Mutating an antibody Fv against an SHSP domain-containing protein

The target, an SHSP domain-containing protein from unclassified Acidobacteriota: MYFEFQTEPRQGATWTAVVDVCEREMEIVIFVETPGVDRSDLQLSWNDGVLMISGHKRQEPPDCKMATYLCVERFHGRFHREIAIGIPIDHKRARAELKDGLLRIHLPKLASKPEVSNIPIS

The starting Fv, with heavy (HC) and light (LC) chains each numbered sequentially: VH: EVQLVESGGGLVQPGGSLRLSCAASGFTLSDYRIHWVRQAPGKGLEWVASILTEVGVTSYADSVKGRFTISADTSKNTAYLQMNSLRAEDTAVYYCARSLTAYNKKSGSRLTMAYWGQGTLVTVSS VL: DIQMTQSPSSLSASVGDRVTITCRASQSIIGLFAWYQQKPGKAPKLLIYSNGKLASGVPSRFSGSRSGTDFTLTISSLQPEDFATYYCQQILDSTSYTFGQGTKVEIK

The two are predicted to dock like this:
Amino acid sequence: MYFEFQTEPRQGATWTAVVDVCEREMEIVIFVETPGVDRSDLQLSWNDGVLMISGHKRQEPPDCKMATYLCVERFHGRFHREIAIGIPIDHKRARAELKDGLLRIHLPKLASKPEVSNIPIS
Amino acid sequence: EVQLVESGGGLVQPGGSLRLSCAASGFTLSDYRIHWVRQAPGKGLEWVASILTEVGVTSYADSVKGRFTISADTSKNTAYLQMNSLRAEDTAVYYCARSLTAYNKKSGSRLTMAYWGQGTLVTVSS
Amino acid sequence: DIQMTQSPSSLSASVGDRVTITCRASQSIIGLFAWYQQKPGKAPKLLIYSNGKLASGVPSRFSGSRSGTDFTLTISSLQPEDFATYYCQQILDSTSYTFGQGTKVEIK
């Protein structure tokens, strides 16, 4: 079996963040794969129904002077994704957690007051 | 004032290649998301690819991944669509379009297709 | 894959009529919706974005709304210049843009 490997680090291009978008009853939850990304290298913003996710994954330099890459598959550098959420979101209560290389973003829905009423019979 | 002018369409044989251009005027192309959208004769609209040059990100519809490449030349204020391994189903009018607002604005819509060029016809036929 | 289904696929109406076009996604509708007008031989024109905002220069007789799983375009009083094909679009994210198949509006 023959495998072809990329042996040069990727350069210059911004890669697209890998995400899952999950809808729950009271919120939207977005999972972003961010292994090796520091909190200080992440930017999240909300504007007019669009969540912007951007950041930077730093490439670790080789530890020795004579290192040769034999296979390069990991994405490095800048990443970017914009998620469109057209349902009403309470963006002021939005929160995010970064743990174990996974960014979890919670977008609470704007609550509508549940209303239960008796239907009059005439 | 905002203008997008497509060019480079024509007749090409299956398996061939063609490069489309989208010349922008009245705005700085790299500040906005630029889309390519196609329309086969008598059919509806289909998104093809997008680029946000200032950030350096591209995206593609599944139907064209691996065959088409979107790019831009900021010195010429022009976006490009390189189309390789063309198939009969790629026959369409190709439009370029710009988002309503720049990616760094605090209001408006960054993902819409607000300003359109006139389109350029690509015919893939033997 | 998300599909957008418009209904009706075509219609004929008189000047002054109220016209409603409905668009339904094949699954969850949490994205943003837009509406486009296209006249024969011309590029599409943005009418409505972000689920209901009217694009600049678009007459106020056009409106868009979201109700449950449906997105609608309404023309309150059809004018002769409104003869066109109308497309809905859902935007899920910066990598996913899906158009409906179009609705052709013919003026009697």

Nothing was tested at the bench, and all structures and effects on binding are computer predictions.

1. Methionine in place of HC Ile34 and isoleucine in place of LC Asn51 ranked about level with the starting design, which remained the template. HC position 34 made no lasting target contact either way. LC Asn51 had hydrogen-bonded to the backbone of target Gly86, whereas isoleucine rested against that residue, suggesting that the hydrogen bond was dispensable.

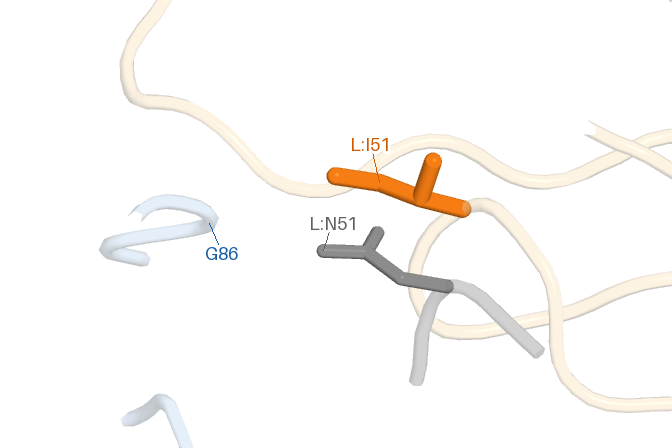
Isoleucine in place of LC Asn51 beside target Gly86, with the old side chain gray, the new one orange and the target blue. The close-ups each come from a single predicted structure, whose polar contacts are dashed; the text counts only contacts that most of the models share.

2. Histidine in place of HC Arg110, with aspartate in place of LC Ser94, was predicted to strengthen binding, and the variant became the template. The arginine had lain against target Asn47, while the histidine hydrogen-bonded to target Glu82. The aspartate kept serine's hydrogen bonds to the Glu82 backbone and added a salt bridge to target Arg81. These gains on one strand apparently outweighed putting an acid near Glu82, although either mutation could have been responsible.

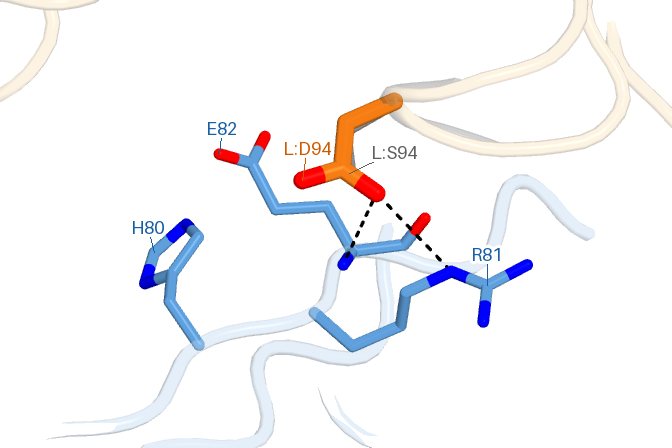
Aspartate in place of LC Ser94, with target His80, Arg81 and Glu82.

3. With lysine in place of HC Tyr103 and glutamate in place of HC Leu111, the variant ranked far worse. The tyrosine ring had covered target Met52 and His80, which lysine hardly reached. The leucine had sat lightly by target Val50, Glu82 and Ala84, and its replacement brought a negative charge close to Glu82. Repulsion was a plausible cause, perhaps compounded by the lost packing.

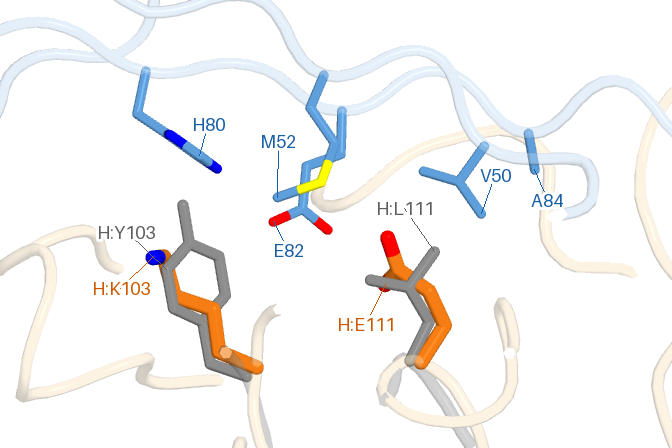
Lysine in place of HC Tyr103 and glutamate in place of HC Leu111, near target Val50, Met52, His80 and Glu82.

4. Isoleucine in place of HC Val57 and aspartate in place of LC Ile91 were predicted to weaken binding greatly. The isoleucine turned valine's glancing contacts with target Thr16 and His80 into packing, while LC position 91 only grazed target Ala84 before and after. These contacts did not explain the drop. Elsewhere, HC Lys106 and Ser107 lost their hold on the target, so the new charge may have unsettled neighbouring loops.

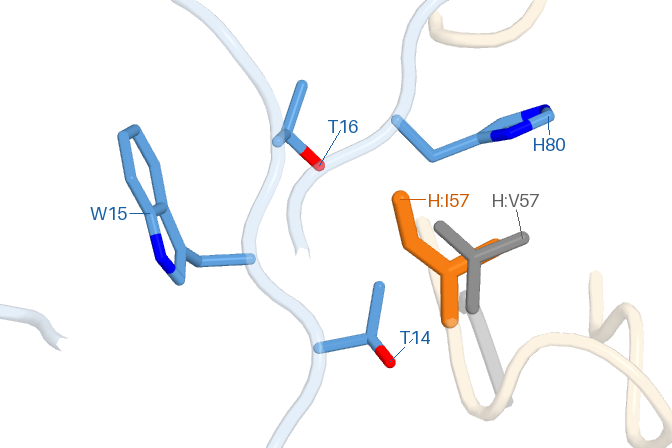
Isoleucine in place of HC Val57, with target Thr14, Thr16 and His80.

5. Glutamine in place of HC Val55, together with arginine in place of LC Ile30, ranked worse. Glutamine kept the backbone hydrogen bond to target Thr14 but lost valine's packing on Thr14 and His80. Arginine kept the backbone pairing with target Gly86, but left Ile28 and Ile87 to lie against Val21 and hydrogen-bond to the Ala84 backbone. The new contacts seemed poor compensation for the nonpolar packing given up.

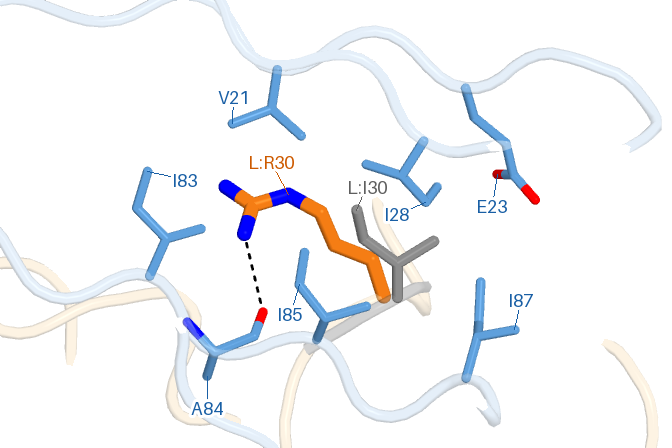
Arginine in place of LC Ile30, among target Val21, Ile28, Ala84 and Ile87.

6. Tyrosine in place of LC Ser28 and arginine in place of LC Leu32 weakened predicted binding sharply. Tyrosine preserved the hydrogen bond to target Glu23 and added packing there. Leucine had rested on target Ala84 and Gly86, whereas arginine lay across Ala84 and Ile85 and reached the Asp48 backbone. LC Ile30 also slipped off target Ile87. A long, charged side chain may have fitted this largely nonpolar patch badly.

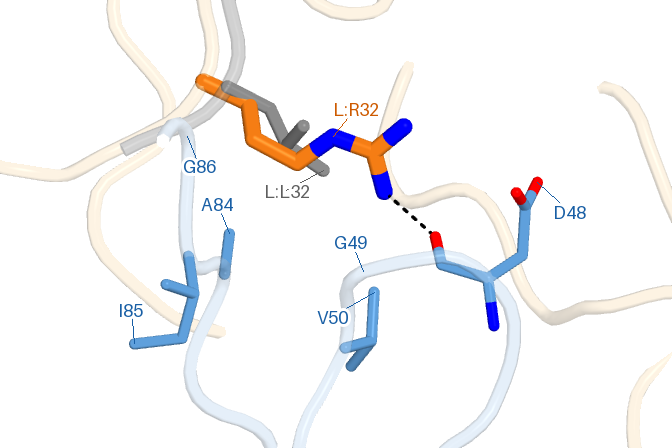
Arginine in place of LC Leu32, with target Asp48, Ala84, Ile85 and Gly86.

7. The variant with serine in place of HC Val57 and aspartate in place of LC Leu32 ranked far below the template. Its position on the target could not be modelled reliably, so no new contacts could be read. The valine had only brushed the target, while the leucine had packed on Ala84 and Gly86. Charges of both signs at LC position 32 had now accompanied large losses, suggesting a need for a nonpolar residue.

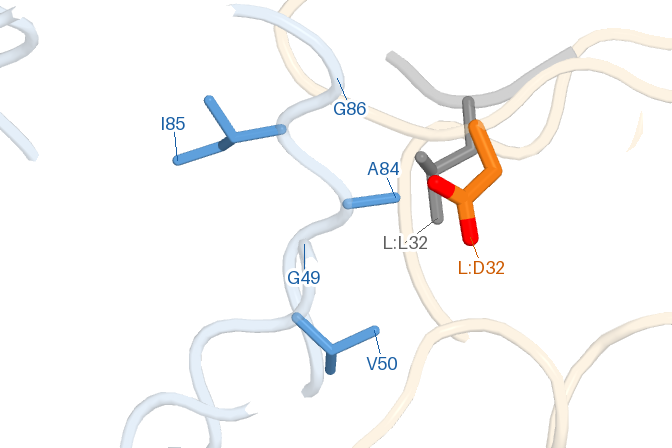
Aspartate in place of LC Leu32, overlaid on the template's pose near target Ala84, Ile85 and Gly86.

8. Aspartate in place of HC Gly56 and serine in place of HC Gly108 left predicted binding essentially unchanged, and neither was kept. The aspartate retained a backbone hydrogen bond to target Thr14 and formed a salt bridge with Arg78. The serine hydrogen-bonded to target Asp48, which glycine had scarcely met. However, HC Lys105 and Lys106 lost their backbone hydrogen bonds to target Asn47, so gains and losses may have cancelled.

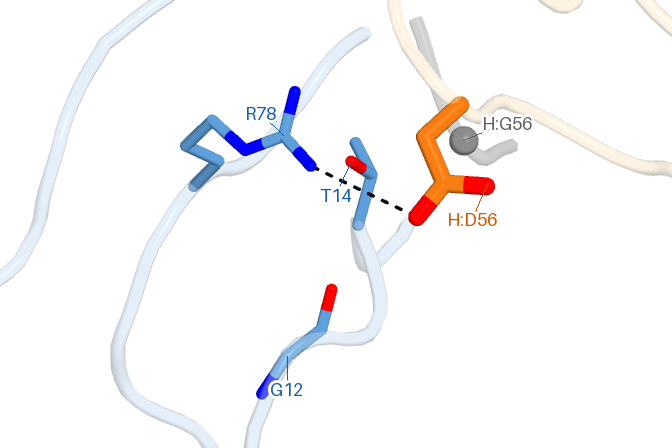
Aspartate in place of HC Gly56, with target Thr14 and Arg78.

9. Histidine in place of HC Lys106, paired with tyrosine in place of HC His110, was predicted to weaken binding. At position 106 the backbone hydrogen bond to target Asn47 survived, but packing shifted from Met52 to Asn47. Tyrosine still lay against target Glu82 without the hydrogen bond that His110 had made. The smaller histidine ring probably placed its donor better for that carboxylate.

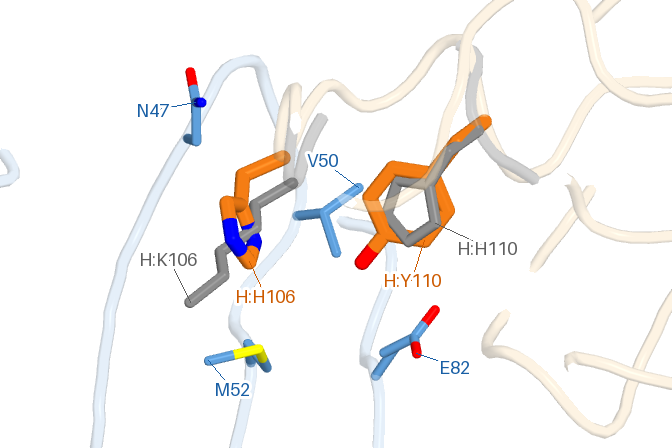
Tyrosine in place of HC His110 and histidine in place of HC Lys106, with target Asn47, Met52 and Glu82.

10. A far worse ranking followed from asparagine in place of HC Ser107 and threonine in place of LC Asp94. Asparagine leaned on target Asn47, where serine had leaned on Asp48. Threonine kept the backbone pairing with target Glu82, but lost both the additional hydrogen bond to that backbone and the salt bridge to Arg81. Those losses were the likelier cause, though the mutations were not separated.

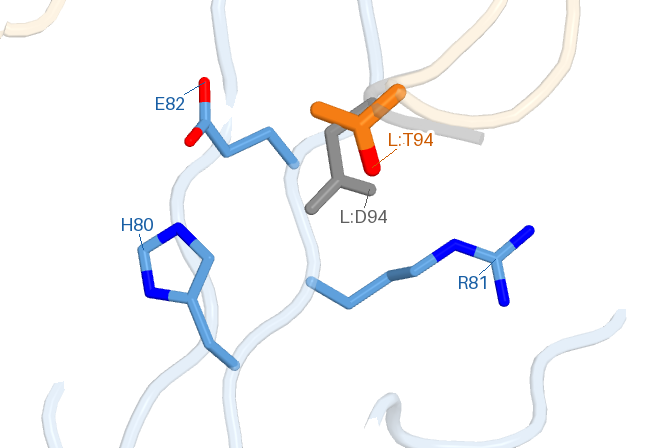
Threonine in place of LC Asp94, beside target Arg81 and Glu82.

11. Serine in place of HC Tyr103 and phenylalanine in place of LC Leu92 ranked about the same as the template, which was retained. Serine gave up tyrosine's packing on target Met52 and His80. Phenylalanine maintained the backbone pairing with target Ala84 and added packing on Val21. Either that gain offset the loss, or Tyr103 mattered little, which would point to HC Glu111 as the main problem in variant 3.

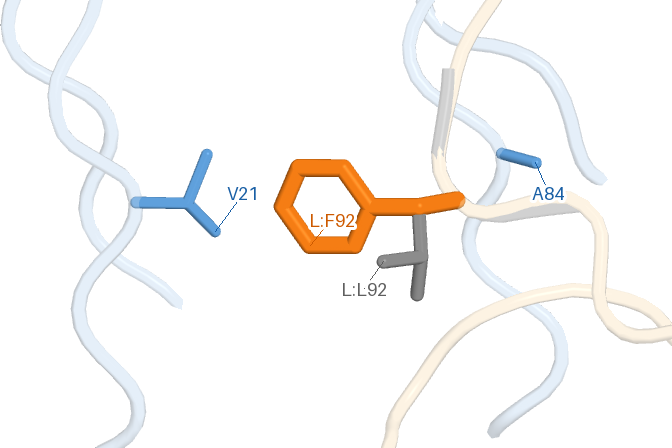
Phenylalanine in place of LC Leu92, with target Val21 and Ala84.

12. Lysine in place of HC Ser107 and serine in place of LC Asp93 ranked better, and both passed into the template. Like the serine before it, lysine lay against target Asp48, now offering a complementary charge though no salt bridge. LC Ser93 kept the packing on target Ile83 but gave up aspartate's salt bridge to Arg81. The contacts did not account for the gain; possibly a second acid was unhelpful with LC Asp94 already engaging Arg81.

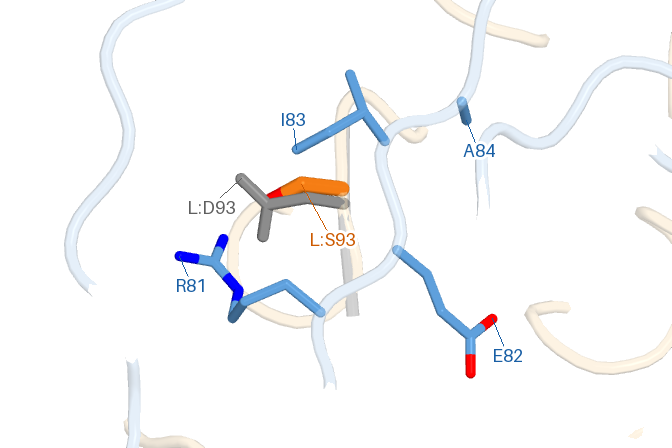
Serine in place of LC Asp93, near target Arg81 and Ile83.

13. Tyrosine in place of LC Ile91, with asparagine in place of LC Ser93, was predicted to weaken binding severely. Direct contacts offered little explanation, since position 91 still skimmed target Ala84 and position 93 still packed on Ile83. LC Ile30 did lose contact with target Glu23. Taken with variant 4, the result hinted that Ile91 supported the binder's own loop structure.

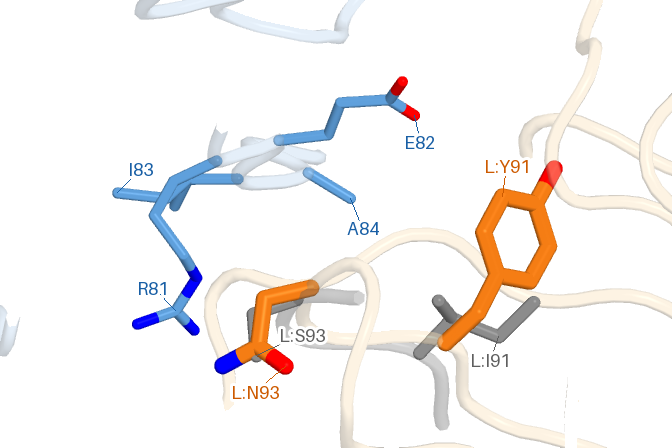
Asparagine in place of LC Ser93 and tyrosine in place of LC Ile91, along target Arg81 to Ala84.

14. Arginine in place of HC His110 and asparagine in place of LC Asp94 ranked worse. The restored arginine returned to target Asn47, abandoning histidine's hydrogen bond to Glu82. Asparagine kept the bonds to the Glu82 backbone but offered target Arg81 only a neutral hydrogen bond instead of a salt bridge. The variant thus undid both interactions introduced at these positions in variant 2, supporting their joint value.

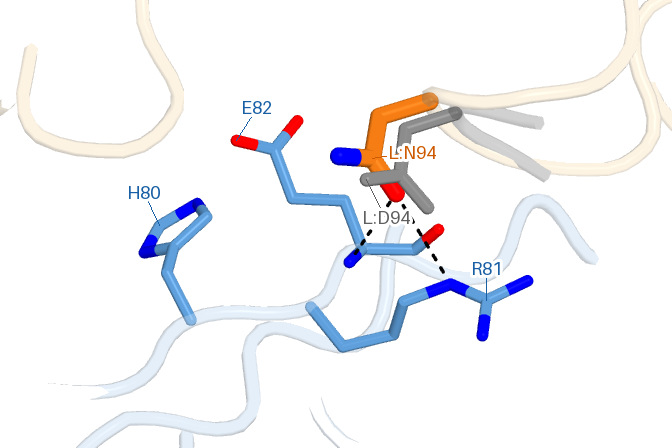
Asparagine in place of LC Asp94, facing target Arg81 and Glu82.

15. Predicted binding held steady with serine in place of HC Lys107 and glutamate in place of LC Asp94, so the template stood. Serine made only faint contact with target Asp48, where lysine had packed. Glutamate reproduced aspartate's salt bridge to target Arg81 and its hydrogen bonds to the Glu82 backbone. Charge therefore seemed to matter more than length at LC position 94, and HC Lys107 appeared nonessential.

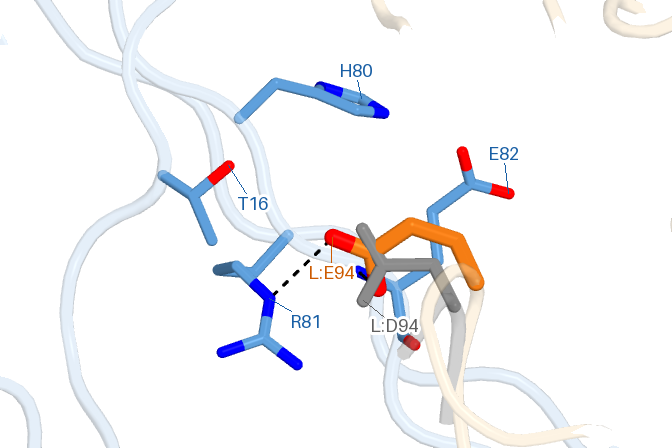
Glutamate in place of LC Asp94, with target Arg81 and Glu82.

16. Valine in place of LC Ile30 and aspartate in place of LC Ser93 were predicted to weaken binding. The shorter valine kept the backbone pairing with target Gly86 and engaged Ile85, but lost isoleucine's packing on Glu23, Ile28 and Ile87. Aspartate stayed against target Ile83 and regained its salt bridge to Arg81. As in variant 5, leaving the target's isoleucine pair looked costly, although the returning acid may also have contributed.

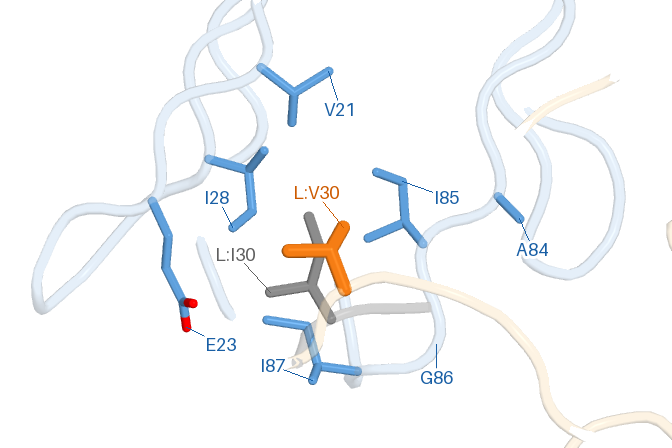
Valine in place of LC Ile30, with target Glu23, Ile28, Ile85, Gly86 and Ile87.

17. The variant carrying serine in place of HC Gly108 and threonine in place of LC Ile29 ranked better and became the template. Serine kept glycine's backbone hydrogen bond to target Asp48 and added a side-chain hydrogen bond and packing, while LC Lys53 lost its salt bridge to Asp48. LC position 29 had minimal contact with target Ile87 throughout. Serine gave the more visible explanation, but it had brought no net gain in variant 8, so threonine may have helped indirectly.

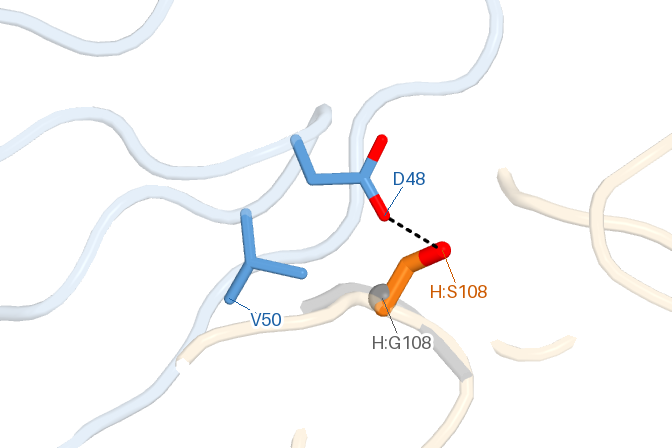
Serine in place of HC Gly108, with target Asp48 and Val50.

Variant 17 was the best overall and ranked far better than the starting design, with a confidently modelled interface. It carried HC Lys107, Ser108 and His110, and LC Thr29, Ser93 and Asp94.

The final sequence: VH: EVQLVESGGGLVQPGGSLRLSCAASGFTLSDYRIHWVRQAPGKGLEWVASILTEVGVTSYADSVKGRFTISADTSKNTAYLQMNSLRAEDTAVYYCARSLTAYNKKKSSHLTMAYWGQGTLVTVSS VL: DIQMTQSPSSLSASVGDRVTITCRASQSTIGLFAWYQQKPGKAPKLLIYSNGKLASGVPSRFSGSRSGTDFTLTISSLQPEDFATYYCQQILSDTSYTFGQGTKVEIK

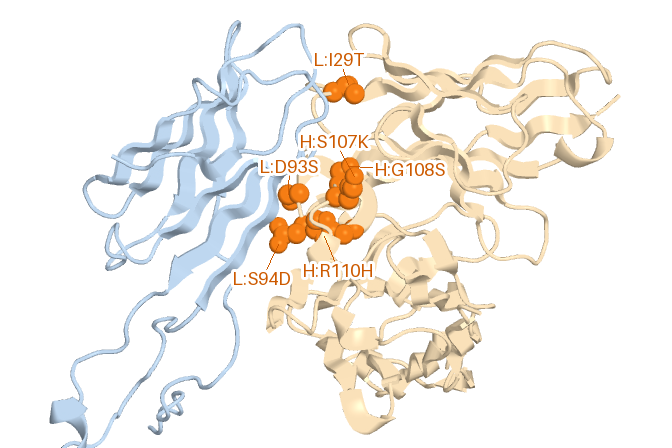
The final complex, with the target pale blue, the binder pale orange and the side chains that differ from the start as orange spheres.

Because mutations always came in pairs, the preferences at single positions remained inferences. The predictions favored a binder that followed the target from Arg81 to Gly86, pairing backbones through LC positions 94, 92 and 30. Target Arg81 was best met by an acid at LC position 94, with a small, neutral serine at 93. Target Glu82 suited a salt bridge from HC Arg33 and a hydrogen bond from HC His110.

Nonpolar side chains were favored alongside that stretch: LC Ile30 against target Ile28 and Ile87, LC Leu32 over Ala84, and HC Leu111 by Val50. At the edges, a serine at HC position 108 suited target Asp48, and HC Val55 and Val57 lay by Thr14 and His80.

The predictions argued against a charge at LC position 32, an acid at HC position 111, a neutral residue at LC position 94, and replacing LC Ile30, LC Ile91 or HC His110. Extra salt bridges were not reliably rewarded, and appeared less valuable than keeping these core positions intact.